# Fitting a nanobody to a plasmid stabilization protein

How does a binder cover greasy side chains without stranding the charged groups beside them? That is the problem at this site on a plasmid stabilization protein from the Terrabacteria group. Its helices and strand mix leucine, isoleucine, valine and methionine with glutamate, lysine and arginine, which need polar partners when they lose contact with water.

Target sequence: MNSYEIIVTPDAEADLYEIKNYIAKTLLVSDVALNYIRVIRNEMEKLSYMADSIAPVAREPWHSRGVRKISAKNFYIYYRPDEVSGRVYVLNVIYAKRDQLKVLNKMNLYD

Starting nanobody sequence: EVQLVESGGGLVQAGGSLRLSCAASGFFFGIYDMGWYRQAPGKQRVVVASINDFDSTNYPDSVKGRFTISRDNAKNTVYLQMNSLKPEDTAVYYCAKEGFVPGSNYHWGQGTQVTVSS

Computed backbone of the complex, before any changes:
Amino acid sequence: MNSYEIIVTPDAEADLYEIKNYIAKTLLVSDVALNYIRVIRNEMEKLSYMADSIAPVAREPWHSRGVRKISAKNFYIYYRPDEVSGRVYVLNVIYAKRDQLKVLNKMNLYD
Amino acid sequence: EVQLVESGGGLVQAGGSLRLSCAASGFFFGIYDMGWYRQAPGKQRVVVASINDFDSTNYPDSVKGRFTISRDNAKNTVYLQMNSLKPEDTAVYYCAKEGFVPGSNYHWGQGTQVTVSS
């Protein structure tokens, strides 16, 4: 099994910051916001050993460029494994009900 | 580039107090867990305080009730208030940025010396 170092890109950091602030402001309960962030962390951690087992997204050109996603509650974690470097780049963390094609068109792949 | 710069160490008499500061830059400070660690000569580096991105804190029994970690997200700064200091608290104290997930590397400051005398 491949073991990947997980790299949280600046775009994914900004997404996580926005998610944290939105949940904290909307719910006014830090324990609930912590639970959402904890679930995202747990699913992201799995990428260290399962990144290769998920097929790339179906739509081109992102399929050919190796963009993949996993779910974490109401969010998608978009990522790209790089076998040569042994790293998984976490590209964005996106609310699943957003227009995913619009997100993909603006996504920095860090390749 | 991640940078962590500790300050506030020094020489203090037993029973005294010190306040350590850690200025952080080069990352989104508010989404990461932060910690203070210490390392005495010939010993392993061990955690003495941690604070998550929602300000929940943890302490080992050896310092619980004496040490307090806090953070100021507006200033990208982590603090360690150390009260009732004992000679066994003598160590180099390091600020740490923890990885977002366990598979990520920590980042460390250069450390600040705390020496507690008789």

None of these binders has been made or tested, so all structures and binding effects are predictions. Numbering runs sequentially along each chain and follows no antibody scheme. Every replacement is in one of the binder's loops, CDR1, CDR2 or CDR3, and each mutant is built from and compared with the best design so far.

## F to T at position 28

Basically, F to T at position 28 pushes predicted binding upward. In CDR1, the phenylalanine rests against target E13, A14 and Y17. Threonine gives up A14 but hydrogen-bonds to E13 through both backbone and side chain, while binder F100 gains contact with target V8. A smaller, branched residue may let the backbone settle against the helix. T28 is carried forward.

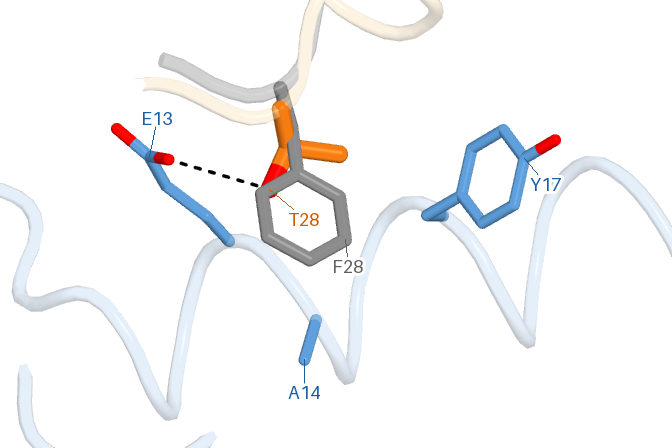
F to T at position 28, with the old side chain gray, the new one orange and target E13, A14 and Y17 blue. Each close-up shows one of several predicted models, with close polar atoms joined by dashes; the text follows the consensus of the predictions, so the two can differ.

## F to M at position 100

Bottom line on F to M at position 100: much poorer predicted binding. This CDR3 ring nestles among target V8, L16, R41 and M44, and its backbone hydrogen-bonds to R41. The mutant cannot be placed reliably on the target. Methionine is hydrophobic too, so the ring's flat, rigid shape probably matters. F100 stays.

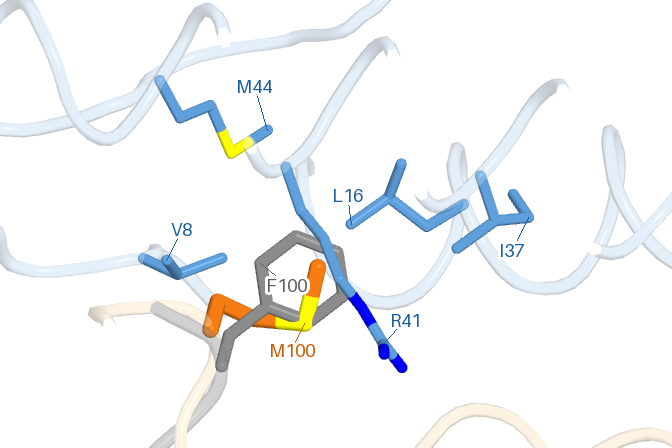
F to M at position 100, with target V8, L16, I37, R41 and M44.

## N to P at position 105

I'd call N to P at position 105 a predicted winner for binding the target. The CDR3 asparagine hydrogen-bonds to target E5, whereas proline lies against E5 and I7 on the strand. Binder G103 gains a backbone-to-backbone hydrogen bond with target I6, and binder I31 a backbone bond to target R41, although binder F54 loses some packing. Proline restricts the backbone and may hold the loop alongside the strand. P105 is kept.

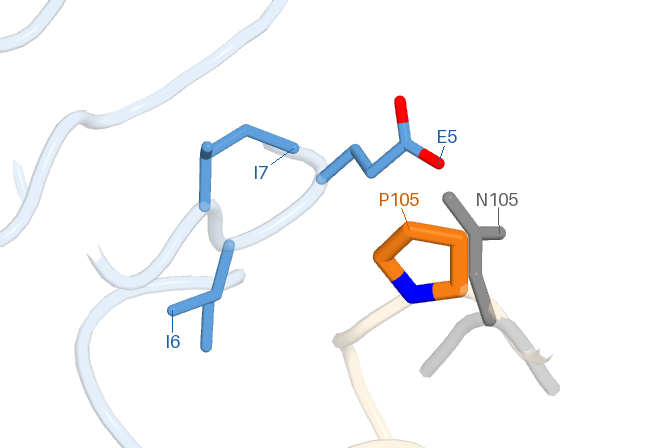
N to P at position 105, with target E5, I6 and I7.

## G to K at position 30

If G to K at position 30 is made, the binder is expected to bind far worse. The CDR1 glycine hydrogen-bonds through its backbone to target K20, and no dependable complex emerges with lysine. A long side chain may not fit, or its charge may repel K20. G30 stays.

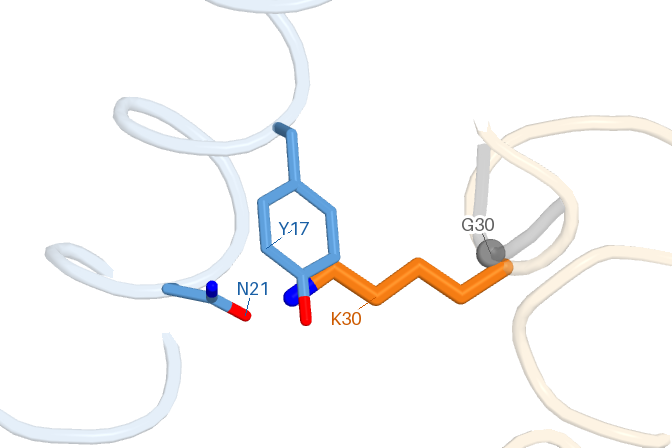
G to K at position 30, with the mutant laid onto the earlier design's pose beside target Y17 and N21.

## F to Q at position 100

The model suggests that F to Q at position 100 leaves affinity far lower than before. The ring's packing against target V8, L16, R41 and M44 gives way to an uncertain binding arrangement. A polar amide is presumably a poor substitute in this largely greasy patch, and F100 remains.

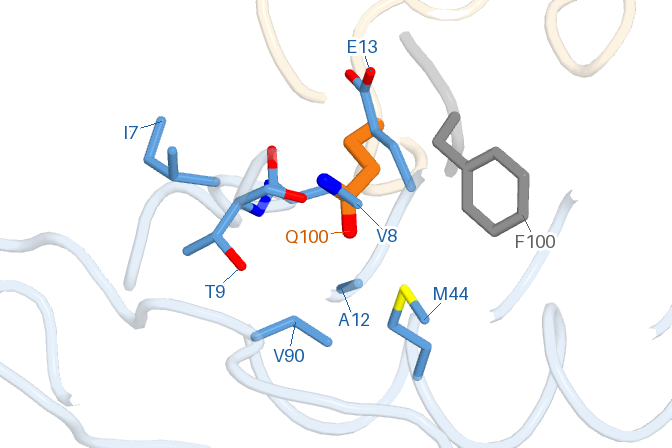
F to Q at position 100, overlaid on the earlier design's pose, with target residues including V8, E13 and M44.

## F to M at position 27

Basically, F to M at position 27 pushes predicted binding sharply downward. Binder F27 only grazes target E13, yet the mutant has no trustworthy placement. The contacts do not explain this, though the ring might support the shape of CDR1. F27 stays.

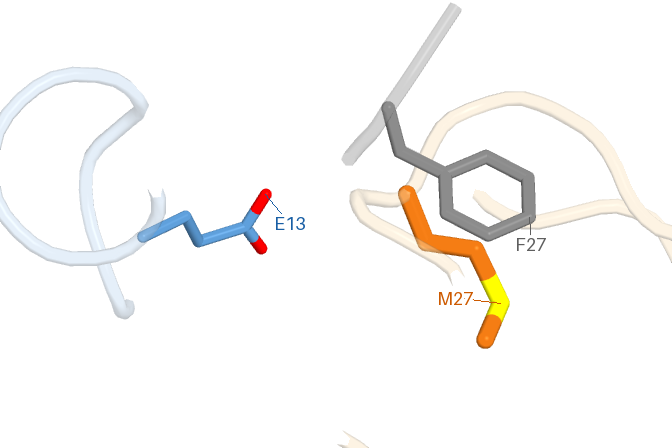
F to M at position 27, with target E13.

## P to K at position 102

Bottom line on P to K at position 102: greatly improved predicted binding. The CDR3 proline leans on target E45, and lysine keeps that contact while adding a backbone hydrogen bond to it. Unlike proline, lysine has a backbone NH to donate, which may explain the gain. Its positive charge could also suit the glutamate, though no salt bridge appears. K102 is carried forward.

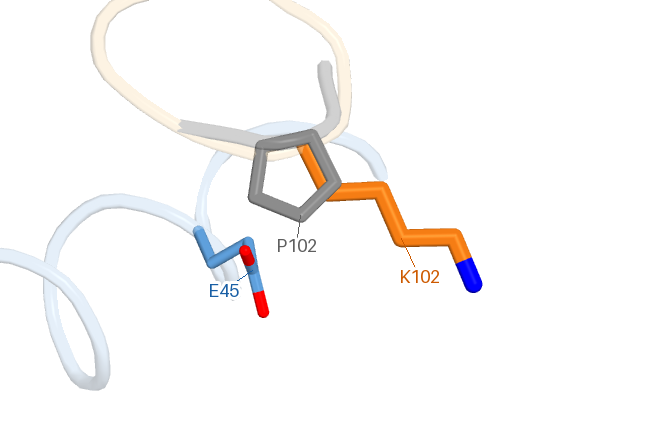
P to K at position 102, with target E45.

## G to K at position 103

I'd call G to K at position 103 a heavy loser for predicted binding. Glycine's backbone pairing with target I6 disappears, and the lysine sits near target R41, another positive charge. Binder K102 also loses its bond to target E45. Repulsion and a disturbed loop probably both contribute, so a residue that suits one position can fail next door. G103 stays.

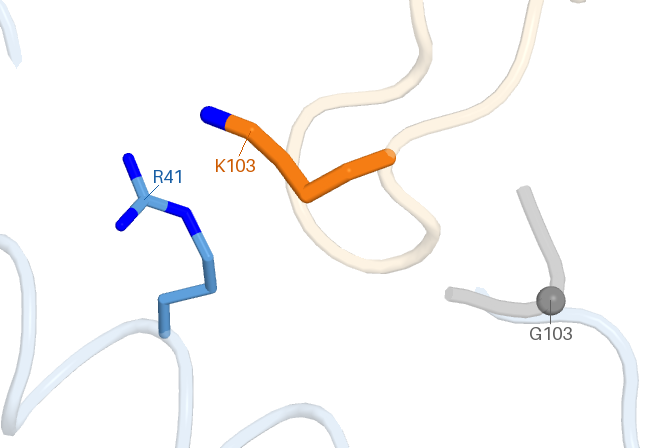
G to K at position 103, with the old binder laid onto the new pose beside target R41.

## F to D at position 100

With F to D at position 100, the binder is predicted to bind far worse. No convincing complex replaces the one in which the ring meets target V8, L16, R41 and M44. Aspartate might look like a partner for R41, but burying a small, charged group among hydrophobic neighbours is likely too costly. F100 is retained.

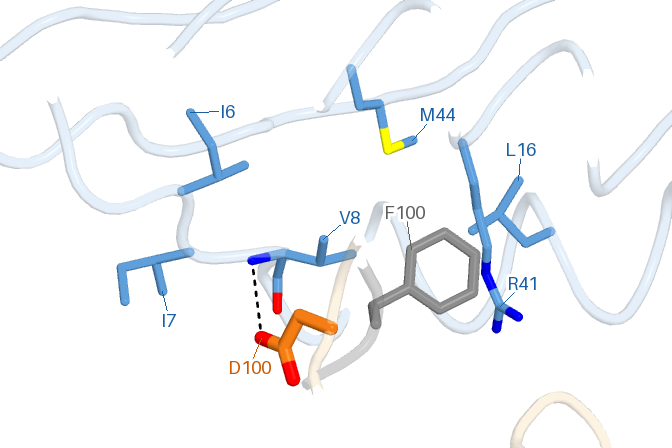
F to D at position 100, with target residues including V8, L16, R41 and M44.

## P to R at position 105

The model suggests that P to R at position 105 leaves affinity lower than before. Proline sits against target E5 and I7, while arginine merely brushes E5 despite their opposite charges. Binder G103 and S104 both lose their hydrogen bonds to the backbone of target I6, supporting the idea that proline organizes this stretch. P105 stays.

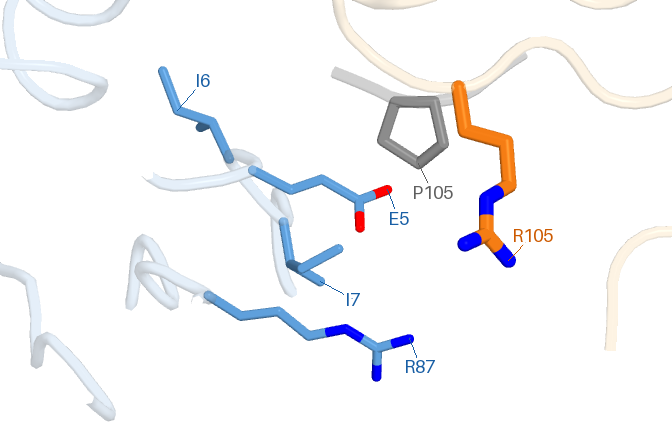
P to R at position 105, with target E5, I6, I7 and R87.

## Y to F at position 32

Basically, Y to F at position 32 pushes computed binding downward. The CDR1 ring still touches target E13, but removing the hydroxyl removes its hydrogen bond to that glutamate. A new contact between binder F54 and target S30 does not compensate. E13 appears to need a polar partner here, so Y32 remains.

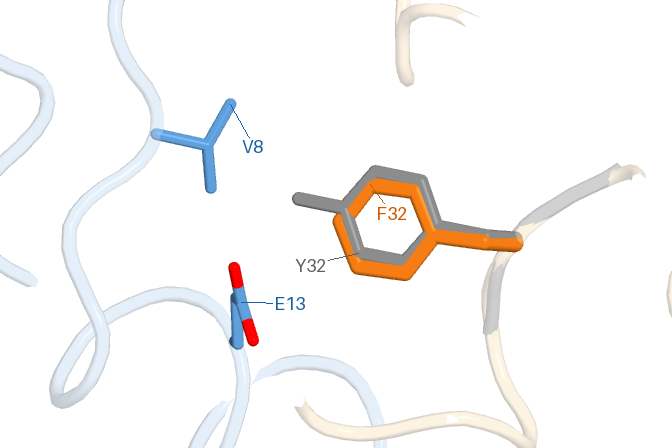
Y to F at position 32, with target V8 and E13.

## F to W at position 54

Bottom line on F to W at position 54: predicted binding is essentially unaffected. The CDR2 phenylalanine contacts target K20, A33 and L34, and tryptophan keeps K20 and L34. Binder D53 loses its salt bridge to target R41. The larger ring seems tolerated without offering an advantage, and F54 stays.

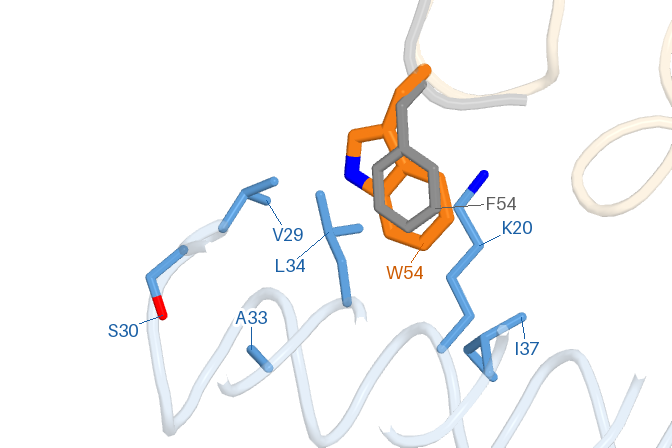
F to W at position 54, with target residues including K20, A33 and L34.

## S to N at position 104

I'd call S to N at position 104 a major loser for modelled binding. Both CDR3 residues hydrogen-bond to the backbone of target I6, so the local contact does not explain the drop. Elsewhere, target R41 loses its interactions with binder I31, D53 and V101. Perhaps the larger side chain shifts how the binder sits. S104 stays.

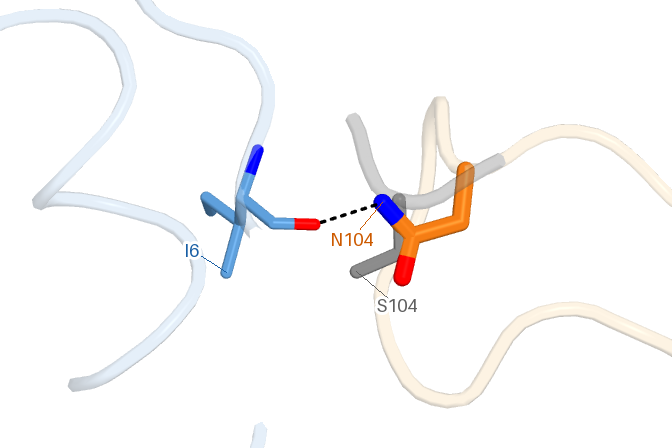
S to N at position 104, with target I6.

## D to Q at position 53

If D to Q at position 53 is made, the binder is expected to bind about equally well. The CDR2 aspartate forms salt bridges with target K20 and R41. Glutamine loses these but keeps the backbone hydrogen bond to K20 and rests against that lysine. Binder I31 also loses its bond to target R41. Salt bridges may bring little net benefit here, since charges must shed water to form them. D53 is left in place.

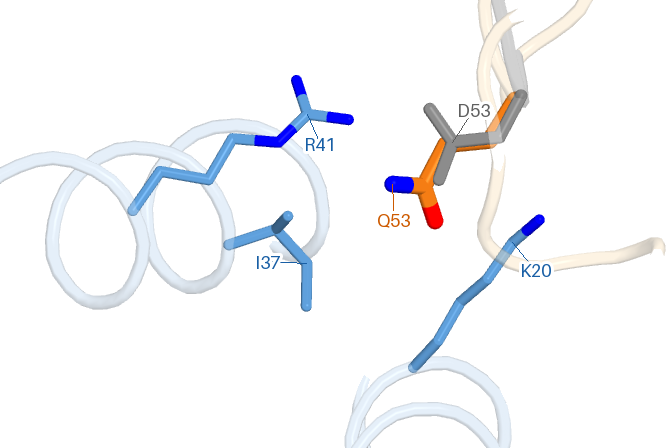
D to Q at position 53, with target K20, I37 and R41.

## T to I at position 28

The model suggests that T to I at position 28 leaves affinity about where it was. Isoleucine loses threonine's side-chain hydrogen bond to target E13, keeps the backbone bond and touches target E13, A14 and Y17. The hydroxyl thus looks dispensable, and the shared branched shape and backbone bond better explain the advantage over phenylalanine. T28 stays.

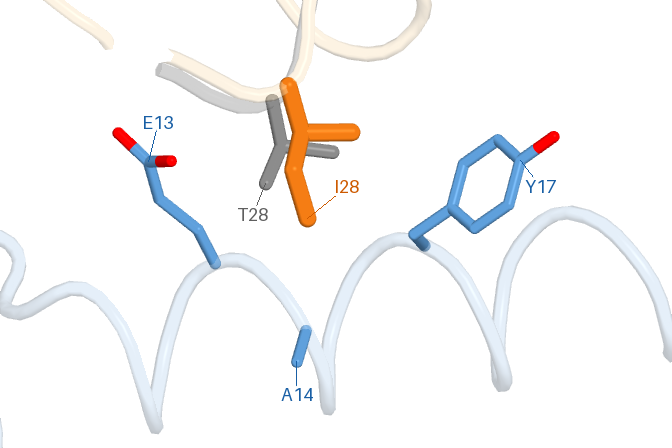
T to I at position 28, with target E13, A14 and Y17.

## S to W at position 104

Basically, S to W at position 104 sends predicted binding steeply downward. Serine hydrogen-bonds to the backbone of target I6, while the tryptophan mutant finds no reliable fit. There is probably too little room beside the strand for so large a ring. S104 remains.

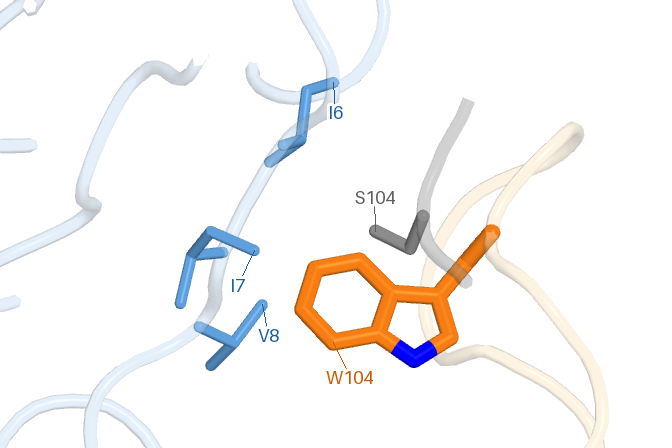
S to W at position 104, with target I6, I7 and V8.

## S to E at position 104

Bottom line on S to E at position 104: much weaker computed binding. Glutamate gives up the bond to target I6 and lies against target V8. Binder F100 loses V8 and picks up target I37, while binder I31 loses its bond to target R41. The longer side chain may be intruding on the ring's space. S104 is retained.

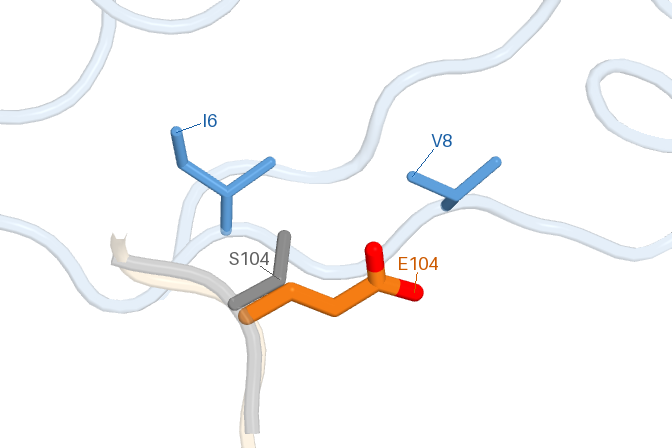
S to E at position 104, with target I6 and V8.

## S to D at position 104

I'd call S to D at position 104 a predicted loser by a wide margin. Aspartate hardly reaches target I6 and lacks serine's hydrogen bond, and target R41 loses its interactions with binder I31, D53 and V101. Neutral and acidic replacements alike fare badly here, suggesting that serine's small size and hydroxyl suit the spot. S104 stays.

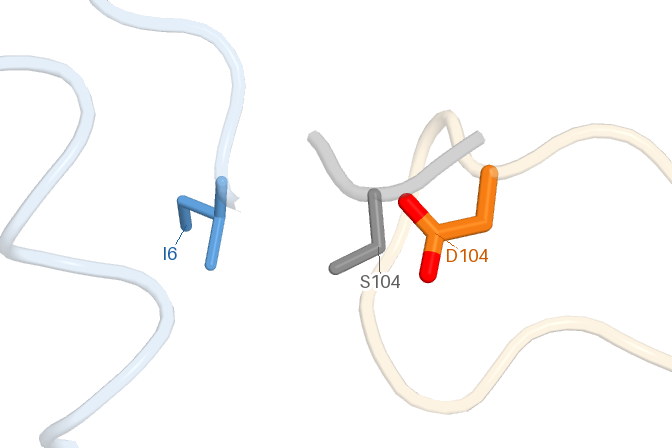
S to D at position 104, with target I6.

## The best design overall

The best design carries F to T at position 28, P to K at position 102 and N to P at position 105. It is predicted to bind far better than the start, and its interface is modelled with confidence.

Final sequence: EVQLVESGGGLVQAGGSLRLSCAASGFTFGIYDMGWYRQAPGKQRVVVASINDFDSTNYPDSVKGRFTISRDNAKNTVYLQMNSLKPEDTAVYYCAKEGFVKGSPYHWGQGTQVTVSS

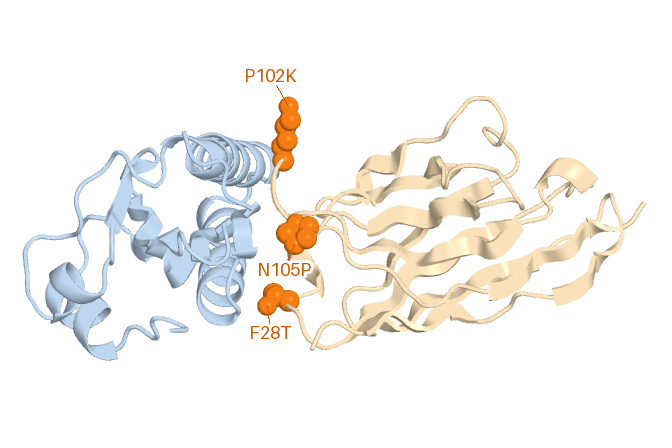
The whole final complex, with the target pale blue, the binder pale orange and the side chains that differ from the start as orange spheres.

## What this target wants from a binder

The predictions favor a hydrophobic centre in CDR3, with binder F100 against target V8, L16, R41 and M44, and binder V101 packed alongside. Flexible, polar and charged substitutes for that ring all fare poorly. The rest of this loop appears to depend on backbone fit: lysine at 102 bonds to target E45, glycine at 103 and serine at 104 bond to the backbone of target I6, and proline at 105 lies on the strand.

In CDR1, they favor a compact, branched residue at 28, glycine at 30 and a tyrosine at 32 whose hydroxyl meets target E13. Binder I31 supplies packing against the helix, and binder F27 is worth keeping despite its slight contact. CDR2 looks more forgiving, accepting glutamine at 53 or tryptophan at 54.

Above all, the predictions argue against removing the ring at binder position 100, enlarging position 104, or putting lysine at 30 or 103, close to the target's own positive charges.